Designing a small binder against a zinc-finger domain protein from Halodesulfovibrio spirochaetisodalis

The target was a transcription factor zinc-finger domain-containing protein from Halodesulfovibrio spirochaetisodalis, and the binder was a helical miniprotein of 81 residues. Everything here, structures and outcomes alike, was computed by a structure prediction model, and none of it has been tested at the bench.

The target sequence: MVKYIEIEKSGQIYCSDCEQGWIKKFFLKKIKKDIFVCDECESLWFSLKGIILEQSDFFTGYLKRKGYITTEGFDDWDSILEDGDYVNFDEIKDFVEKHKIKVVVLE

The starting design: MEEYLKLLSPEEREFIELAIERLGEVVESMSEDEVLRLGAELARFYFRFEGRPKSDEERKRREALKMALMIGLIEEKRRRQ

Predicted starting complex, target first:
């Protein structure tokens, strides 16, 4: 469990692993579920609460291990993923408040 | 790989070639998962002083560099095996 989270004033959530990227939502078509990915270091979580509670996986590594991509050329990304928006803090605010997780607002 | 390279500058392509040349022996002993992580970290390193991308076009180009590095290093590892 992370001790605190860093956010922008507009609500984007900084990745706790690299502290540089923002967490973006994708819909993974093969499992019909949302996944959450740092847009720089590719830390991967399978639930919104998992960003706080769970150790990350590696996005490209996970997709390769599952056989969804080959990394041998141009993969058909539209058949694998649908892009979503960056996760906003409002989506986890109640969970963060319930568990008394500190929030740092960055410039 | 050719689709990603089309989006990149000569300087970015040169960086990929240098990475493959300098890291080819190192990646031979790494797992494929570790090599993919290295590719992502090299792309992050390349843009380390430039802040967040200012447009979708810049974002797509940075993703293309990352993919090209991942693919290039994996191909080099496989070629050496």
């Amino acid at each position: 469990m992370v001790k605190y989270i860093e956010i922008e004033k507009s609500g984007q959530i900084y990745c706790s692993d690299c502290e540089q990227g923002w967490i973006k939502k994708f819909f993974l078509k093969k499992i019909k579920k949302d996944i959450f990915v740092c847009d720089e270091c590719e830390s991967l979580w399978f639930s919104l609460k998992g960003i706080i509670l769970e150790q990350s996986d590696f996005f490209t590594g996970y997709l390769k291990r599952k056989g969804y991509i080959t990394t041998e050329g141009f993969d058909d990304w539209d058949s694998i993923l649908e892009d979503g928006d960056y996760v906003n803090f409002d989506e986890i605010k109640d969970f963060v408040e319930k568990h008394k997780i500190k929030v740092v607002v960055l410039e | 790989m050719e689709e990603y390279l089309k989006l990149l500058s000569p300087e970015e392509r040169e960086f990929i070639e240098l990475a493959i040349e300098r890291l080819g022996e190192v990646v031979e002993s790494m797992s494929e998962d570790e090599v993919l992580r290295l590719g992502a970290e090299l792309a992050r390193f390349y843009f380390r002083f430039e802040g967040r991308p200012k447009s979708d076009e810049e974002r797509k180009r940075r993703e293309a560099l990352k993919m090209a590095l991942m693919i290039g290093l994996i191909e080099e590892k496989r070629r050496r095996q």

In the starting model, the binder sat on the target mainly through helices 3 and 4. On helix 3, Leu36 lay against the target's Phe58, Thr60, Lys64 and Thr71, flanked by Glu32 and Asp33, which formed salt bridges with the target's Lys64 and Arg65. Helix 4 brought Met67 against the target's Trp77, Met70 against Phe58 and Thr60, and Lys66 to Glu42. Between those helices, the binder's loop residue Arg52 reached the target's acidic Asp39 and Glu40. Helix 1 added Glu3 and Tyr4 near the target's Phe74. Each design below carried one swap and was judged against the running best, which at this point was the starting design.

The first design carried Arg78Phe, near the end of helix 4. Arg78 had formed a salt bridge with the target's Glu72 while sitting close to Lys64, a like charge. The affinity of the Arg78Phe variant, set against the running best, was predicted to come out about even, so Arg78 stayed. Phe78 made no steady contact with the target. Perhaps losing the salt bridge was offset by losing the unfavorable closeness to Lys64.

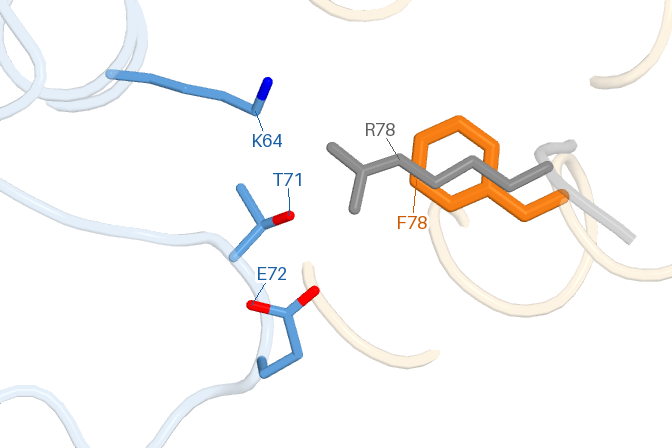
Close-up of Arg78Phe, with the old side chain in gray, the new one in orange and the target's Lys64, Thr71 and Glu72 in blue. Each close-up shows one of several predicted models, with close polar atoms joined by dashes; only those that persist from model to model count as bonds in the text.

Next came Leu36Arg, in the middle of helix 3, where Leu36 covered the target's Phe58, Thr60, Lys64 and Thr71. The predicted outcome of Leu36Arg was a large loss of binding to the target, and Leu36 was kept. The model did not settle on a position for Arg36. A likely reason is charge: a positive side chain had replaced a greasy one right beside the target's Lys64.

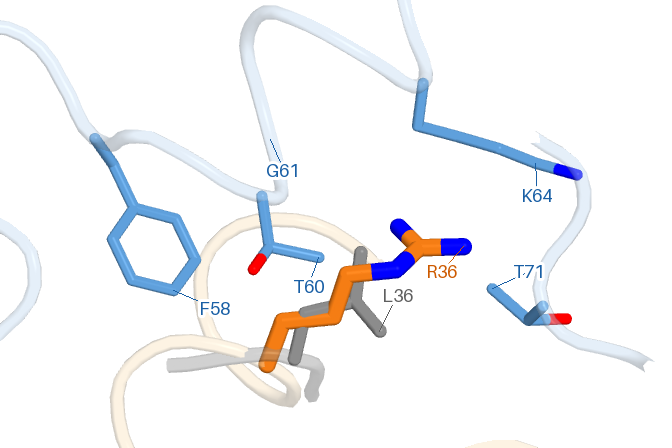
Close-up of Leu36Arg, with the target's Phe58, Thr60, Gly61, Lys64 and Thr71.

One turn earlier on the same helix, the next design carried Glu32Lys. Glu32 had held a salt bridge with the target's Lys64. The Glu32Lys variant's predicted binding to the target underperformed the running best, so Glu32 stayed. Lys32 had no placement that could be trusted, and the probable cause is repulsion between two lysines where opposite charges had met.

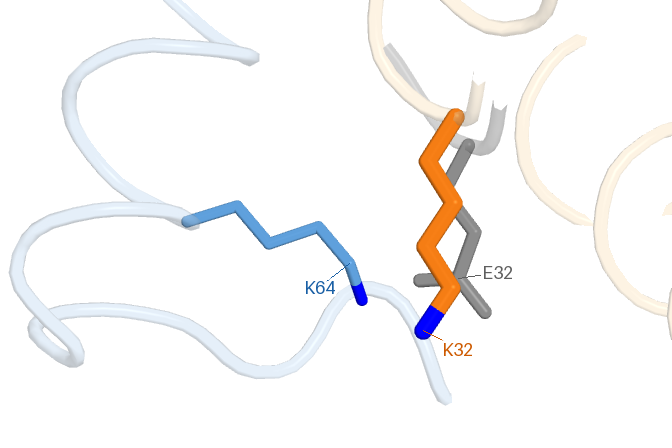
Close-up of Glu32Lys, with the target's Lys64.

The next swap was Lys66Arg on helix 4. Lys66 had packed against the target's Glu42 and formed a salt bridge with it. In the predictions, the Lys66Arg variant looked like a better binder than the running best, and it became the new running best. Arg66 kept both contacts with Glu42 and added side-chain hydrogen bonds to the backbone of the target's Asp39 and Glu40. Those extra bonds may account for the gain, although contacts moved elsewhere too: Arg52 now paired with the target's Glu6 and packed on Tyr14, and Tyr4 lost its contact with Phe74.

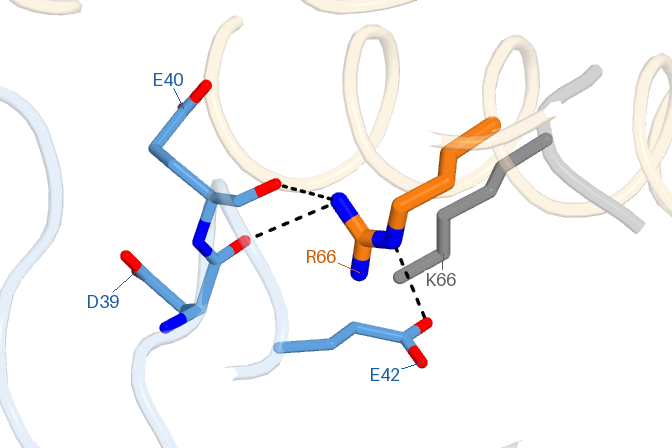
Close-up of Lys66Arg, with the target's Asp39, Glu40 and Glu42.

With Arg66 in place, the next design carried Met70Trp, also on helix 4. Met70 now packed on the target's Thr60. The affinity of the Met70Trp variant, set against the running best, was predicted to come out far behind, and Met70 was retained. Trp70 could not be placed with confidence. Its bulk may simply have been too much for a spot that a slimmer side chain had filled.

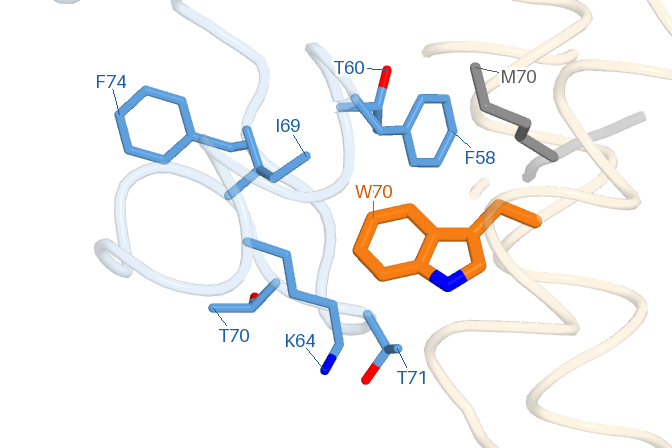
Close-up of Met70Trp, with the target's Phe58, Thr60, Lys64, Ile69, Thr70, Thr71 and Phe74.

Then the loop, with Arg52Phe. Arg52 was a busy residue: a salt bridge with the target's Glu6, packing on Tyr14 and Gln20, and a side-chain hydrogen bond to the backbone of Glu19. The predicted outcome of Arg52Phe was a large loss of binding to the target, so Arg52 remained. Phe52 had no reliable position, and an uncharged ring could not replace the salt bridge or the hydrogen bond.

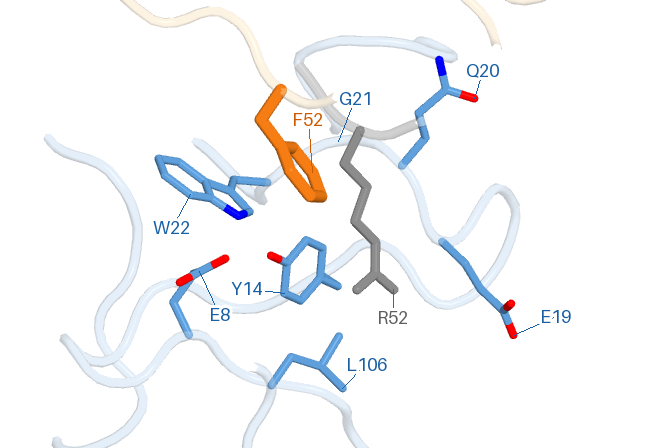
Close-up of Arg52Phe, with the target's Glu8, Tyr14, Glu19, Gln20, Gly21, Trp22 and Leu106.

Back on helix 3, the next design carried Leu36Gln. In the running best, Leu36 packed on the target's Phe58, Thr60 and Lys64. The Leu36Gln variant's predicted binding to the target fell far short of the running best, and Leu36 held its place. Gln36 was left without a dependable pose. It was polar where Leu36 had been greasy, and it had no charge to offer Lys64 in return.

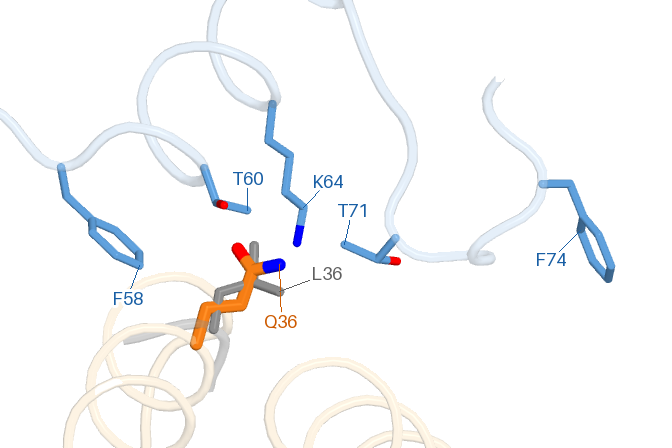
Close-up of Leu36Gln, with the target's Phe58, Thr60, Lys64, Thr71 and Phe74.

The same position was then given a negative charge, Leu36Asp, replacing the same greasy contacts. By prediction, the Leu36Asp variant looked like neither a better nor a worse binder than the running best, and Leu36 stayed. Asp36 still touched the target's Phe58 and Thr60 and formed a salt bridge with Lys64, while Glu32 lost its own contacts with that lysine. The new charge pair may have made up for the lost greasy surface.

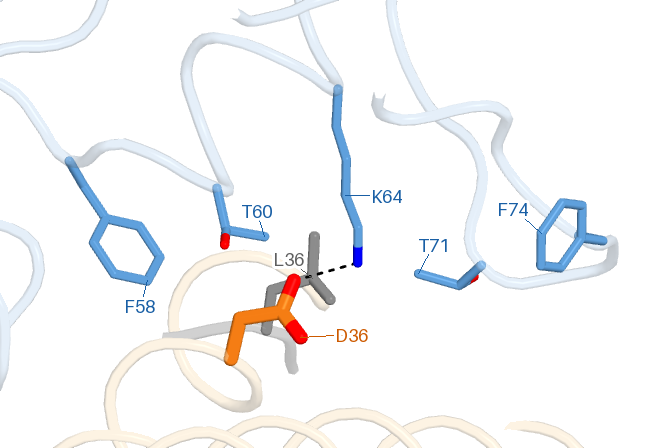
Close-up of Leu36Asp, with the target's Phe58, Thr60, Lys64, Thr71 and Phe74.

Glu32Met followed. Glu32 both packed on the target's Lys64 and paired with its charge. The affinity of the Glu32Met variant, set against the running best, was predicted to come out far behind, so Glu32 was kept. Met32 made only marginal contact with Lys64, and its lack of charge probably mattered. The contacts do not explain why it fell further than the lysine swap had.

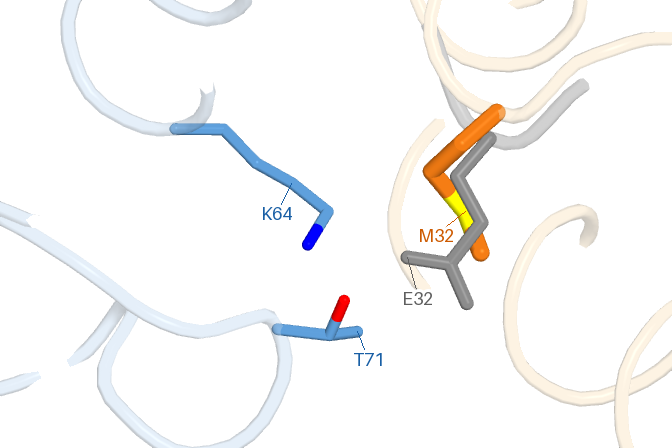
Close-up of Glu32Met, with the target's Lys64 and Thr71.

The next design returned to helix 4 with Arg66Pro, at the residue that held the target's Glu42 and the backbone of Asp39 and Glu40. The predicted outcome of Arg66Pro was a loss of binding to the target, and Arg66 stayed. Pro66 made no steady contact there, which fits the loss of every charged and hydrogen-bonding interaction Arg66 had supplied.

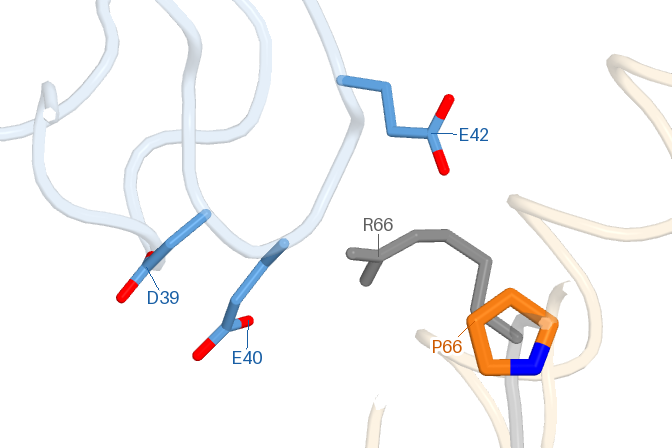
Close-up of Arg66Pro, with the target's Asp39, Glu40 and Glu42.

In the loop again, the next swap was Arg52Thr, which removed the residue contacting the target's Glu6, Tyr14, Glu19 and Gln20. The Arg52Thr variant's predicted binding to the target underperformed the running best, and Arg52 was retained. Thr52 packed on the target's Trp22 instead. It was probably too short, and lacked the charge, to stand in for arginine among those partners.

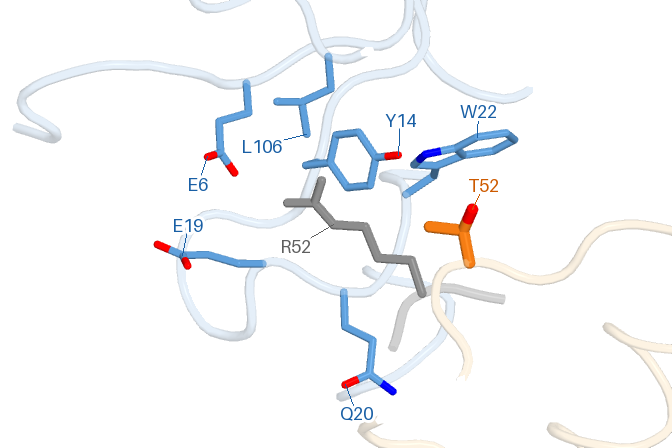
Close-up of Arg52Thr, with the target's Glu6, Tyr14, Glu19, Gln20, Trp22 and Leu106.

Arg66Ala then cut the same arginine on helix 4 back to a stub, at the site facing Asp39, Glu40 and Glu42 of the target. In the model's estimate, the Arg66Ala variant looked like a worse binder than the running best, so Arg66 stayed. Ala66 had no steady contact with the target. Arg52 picked up Trp22 and Asp39 but gave up Glu6, and this shift evidently did not make up for the polar contacts lost at position 66.

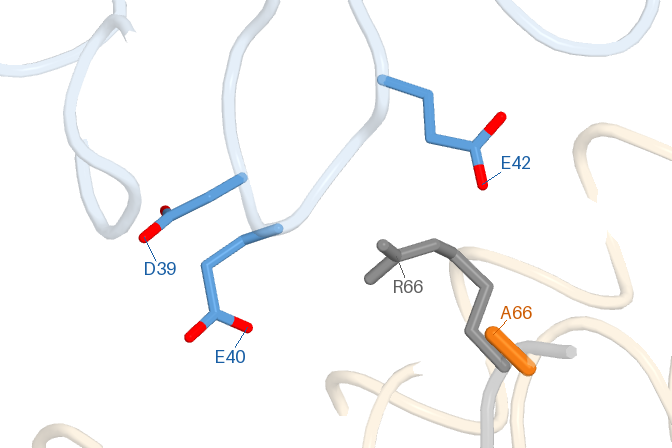
Close-up of Arg66Ala, with the target's Asp39, Glu40 and Glu42.

The next design carried Asp33Glu on helix 3, where Asp33 had formed a salt bridge with the target's Arg65. The affinity of the Asp33Glu variant, set against the running best, was predicted to come out far ahead, and it became the new running best. Glu33 kept the salt bridge and also packed on the target's Gly61, despite lying near the like charge of Asp57. The side chain is one carbon longer, and that added reach may have helped, though so small a change in contacts hardly explains so large a gain.

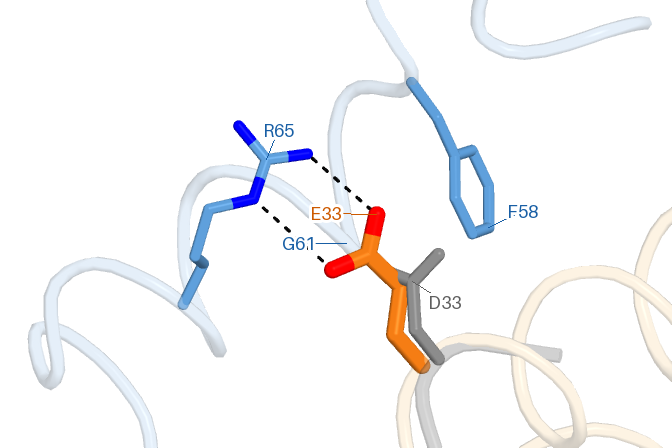
Close-up of Asp33Glu, with the target's Phe58, Gly61 and Arg65.

With Glu33 carried forward, Arg59Ala was tried on helix 4. Arg59 had packed on the target's Trp22 and paired with Asp39. The predicted outcome of Arg59Ala was no real change in binding to the target, and Arg59 stayed. Ala59 made no steady contact, and Arg52 lost Glu6 and Tyr14, but Arg44 gained a hydrogen bond to the target's Gln20 and packing on Cys18. Those gains may have balanced the losses.

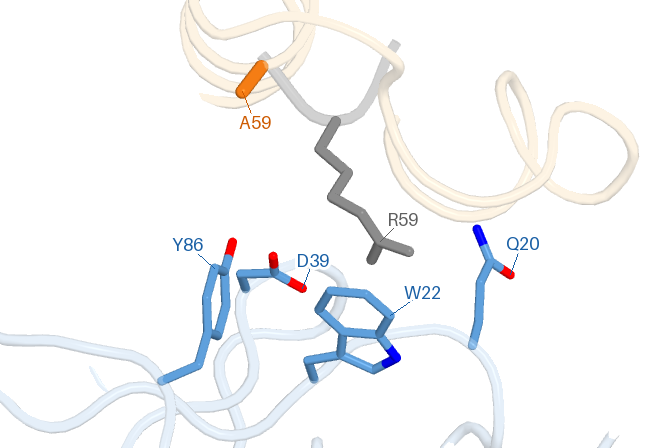
Close-up of Arg59Ala, with the target's Gln20, Trp22, Asp39 and Tyr86.

Glu33Arg then reversed the charge at position 33, which packed on the target's Gly61 and paired with Arg65. The Glu33Arg variant's predicted binding to the target fell far below the running best, and Glu33 was kept. Arg33 had no confident placement, most likely because it set one arginine against another.

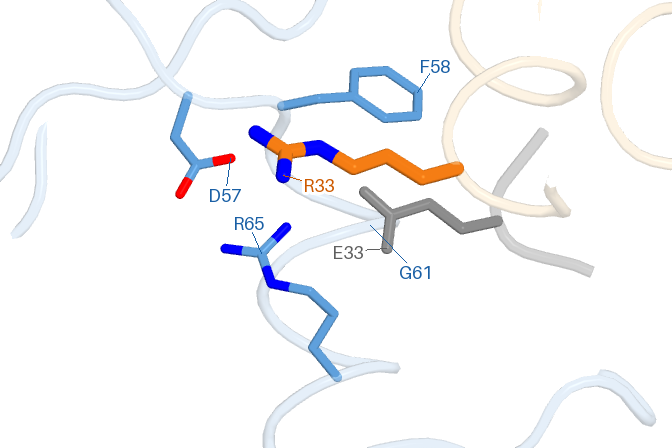
Close-up of Glu33Arg, with the target's Asp57, Phe58, Gly61 and Arg65.

Glu33Val tested a greasy, uncharged residue in the same place. According to the predictions, the Glu33Val variant looked like a worse binder than the running best, so Glu33 stayed. Val33 still packed on the target's Gly61 and also touched Lys64, but the salt bridge with Arg65 was gone. That suggests packing alone was not enough here.

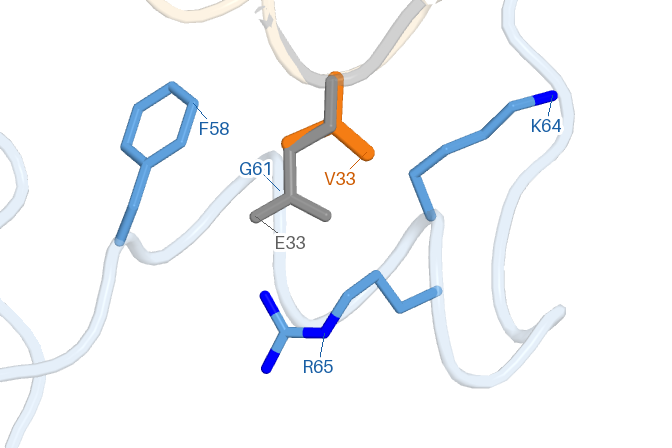
Close-up of Glu33Val, with the target's Phe58, Gly61, Lys64 and Arg65.

Arg66Lys put the original lysine back on helix 4, now alongside Glu33. The affinity of the Arg66Lys variant, set against the running best, was predicted to come out behind, and Arg66 stayed. Lys66 kept its packing and salt bridge with the target's Glu42 but lost the hydrogen bonds to the backbone of Asp39 and Glu40. Those bonds are the likeliest reason arginine was favored, although Arg52 also lost several contacts.

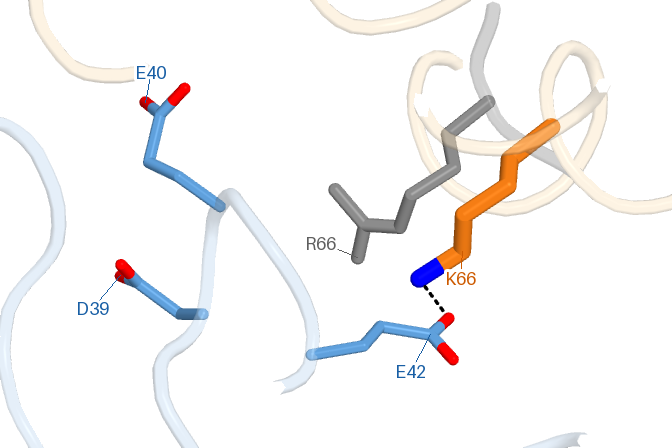
Close-up of Arg66Lys, with the target's Asp39, Glu40 and Glu42.

Arg62Tyr, one turn before Arg66, replaced a residue that had formed a salt bridge with the target's Glu40. The predicted outcome of Arg62Tyr was a large loss of binding to the target, and Arg62 was kept. Tyr62 packed on Glu40 and hydrogen-bonded to its backbone, but it carried no positive charge to pair with that acid. The contacts only partly explain so large a drop.

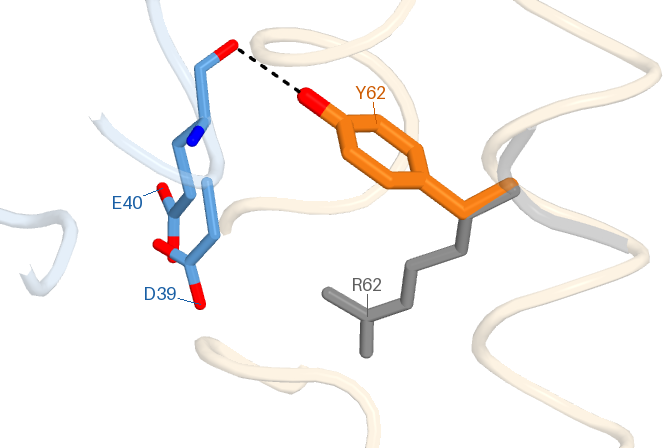
Close-up of Arg62Tyr, the old binder laid onto the new pose, with the target's Asp39 and Glu40.

The overall best was therefore the starting design with Lys66Arg + Asp33Glu, predicted to bind far better than the start.

The final design: MEEYLKLLSPEEREFIELAIERLGEVVESMSEEEVLRLGAELARFYFRFEGRPKSDEERKRREALRMALMIGLIEEKRRRQ

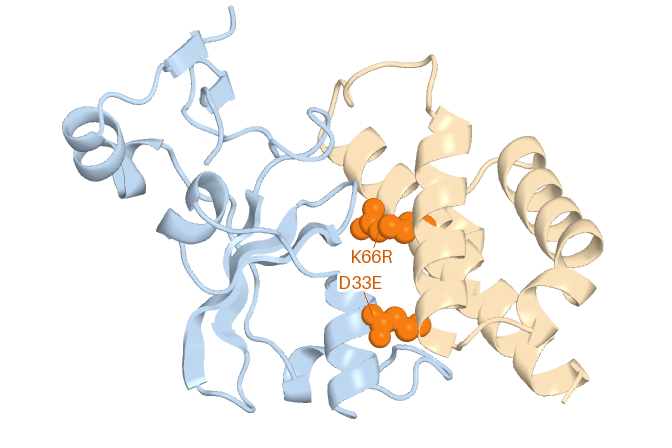
The whole final complex, with the target in pale blue, the binder in pale orange and the side chains that differ from the start as orange spheres.

So what does this target want from a binder? The predictions favor matching its charges. Near the target's Lys64 and Arg65, helix 3 does best with acids: Glu at 32, where Lys and Met both lost, and Glu at 33, which was favored over Asp, Val and Arg. Between them, position 36 suits Leu, and Asp came out about even, but Arg and Gln are to be avoided. Facing the target's acidic stretch, from Asp39 to Glu42, helix 4 wants Arg at 66, where Lys, Ala and Pro all did worse, and Arg at 62 rather than Tyr. In the loop, Arg52 is favored over Phe and Thr, even though its partners shifted from model to model. At 70, Met is preferred to a bulky Trp. Positions 59 and 78 look more forgiving, since Ala at 59 and Phe at 78 changed little. Above all, the predictions advise against placing a positive charge beside Lys64 or Arg65, or giving up the positive charges that face the acids.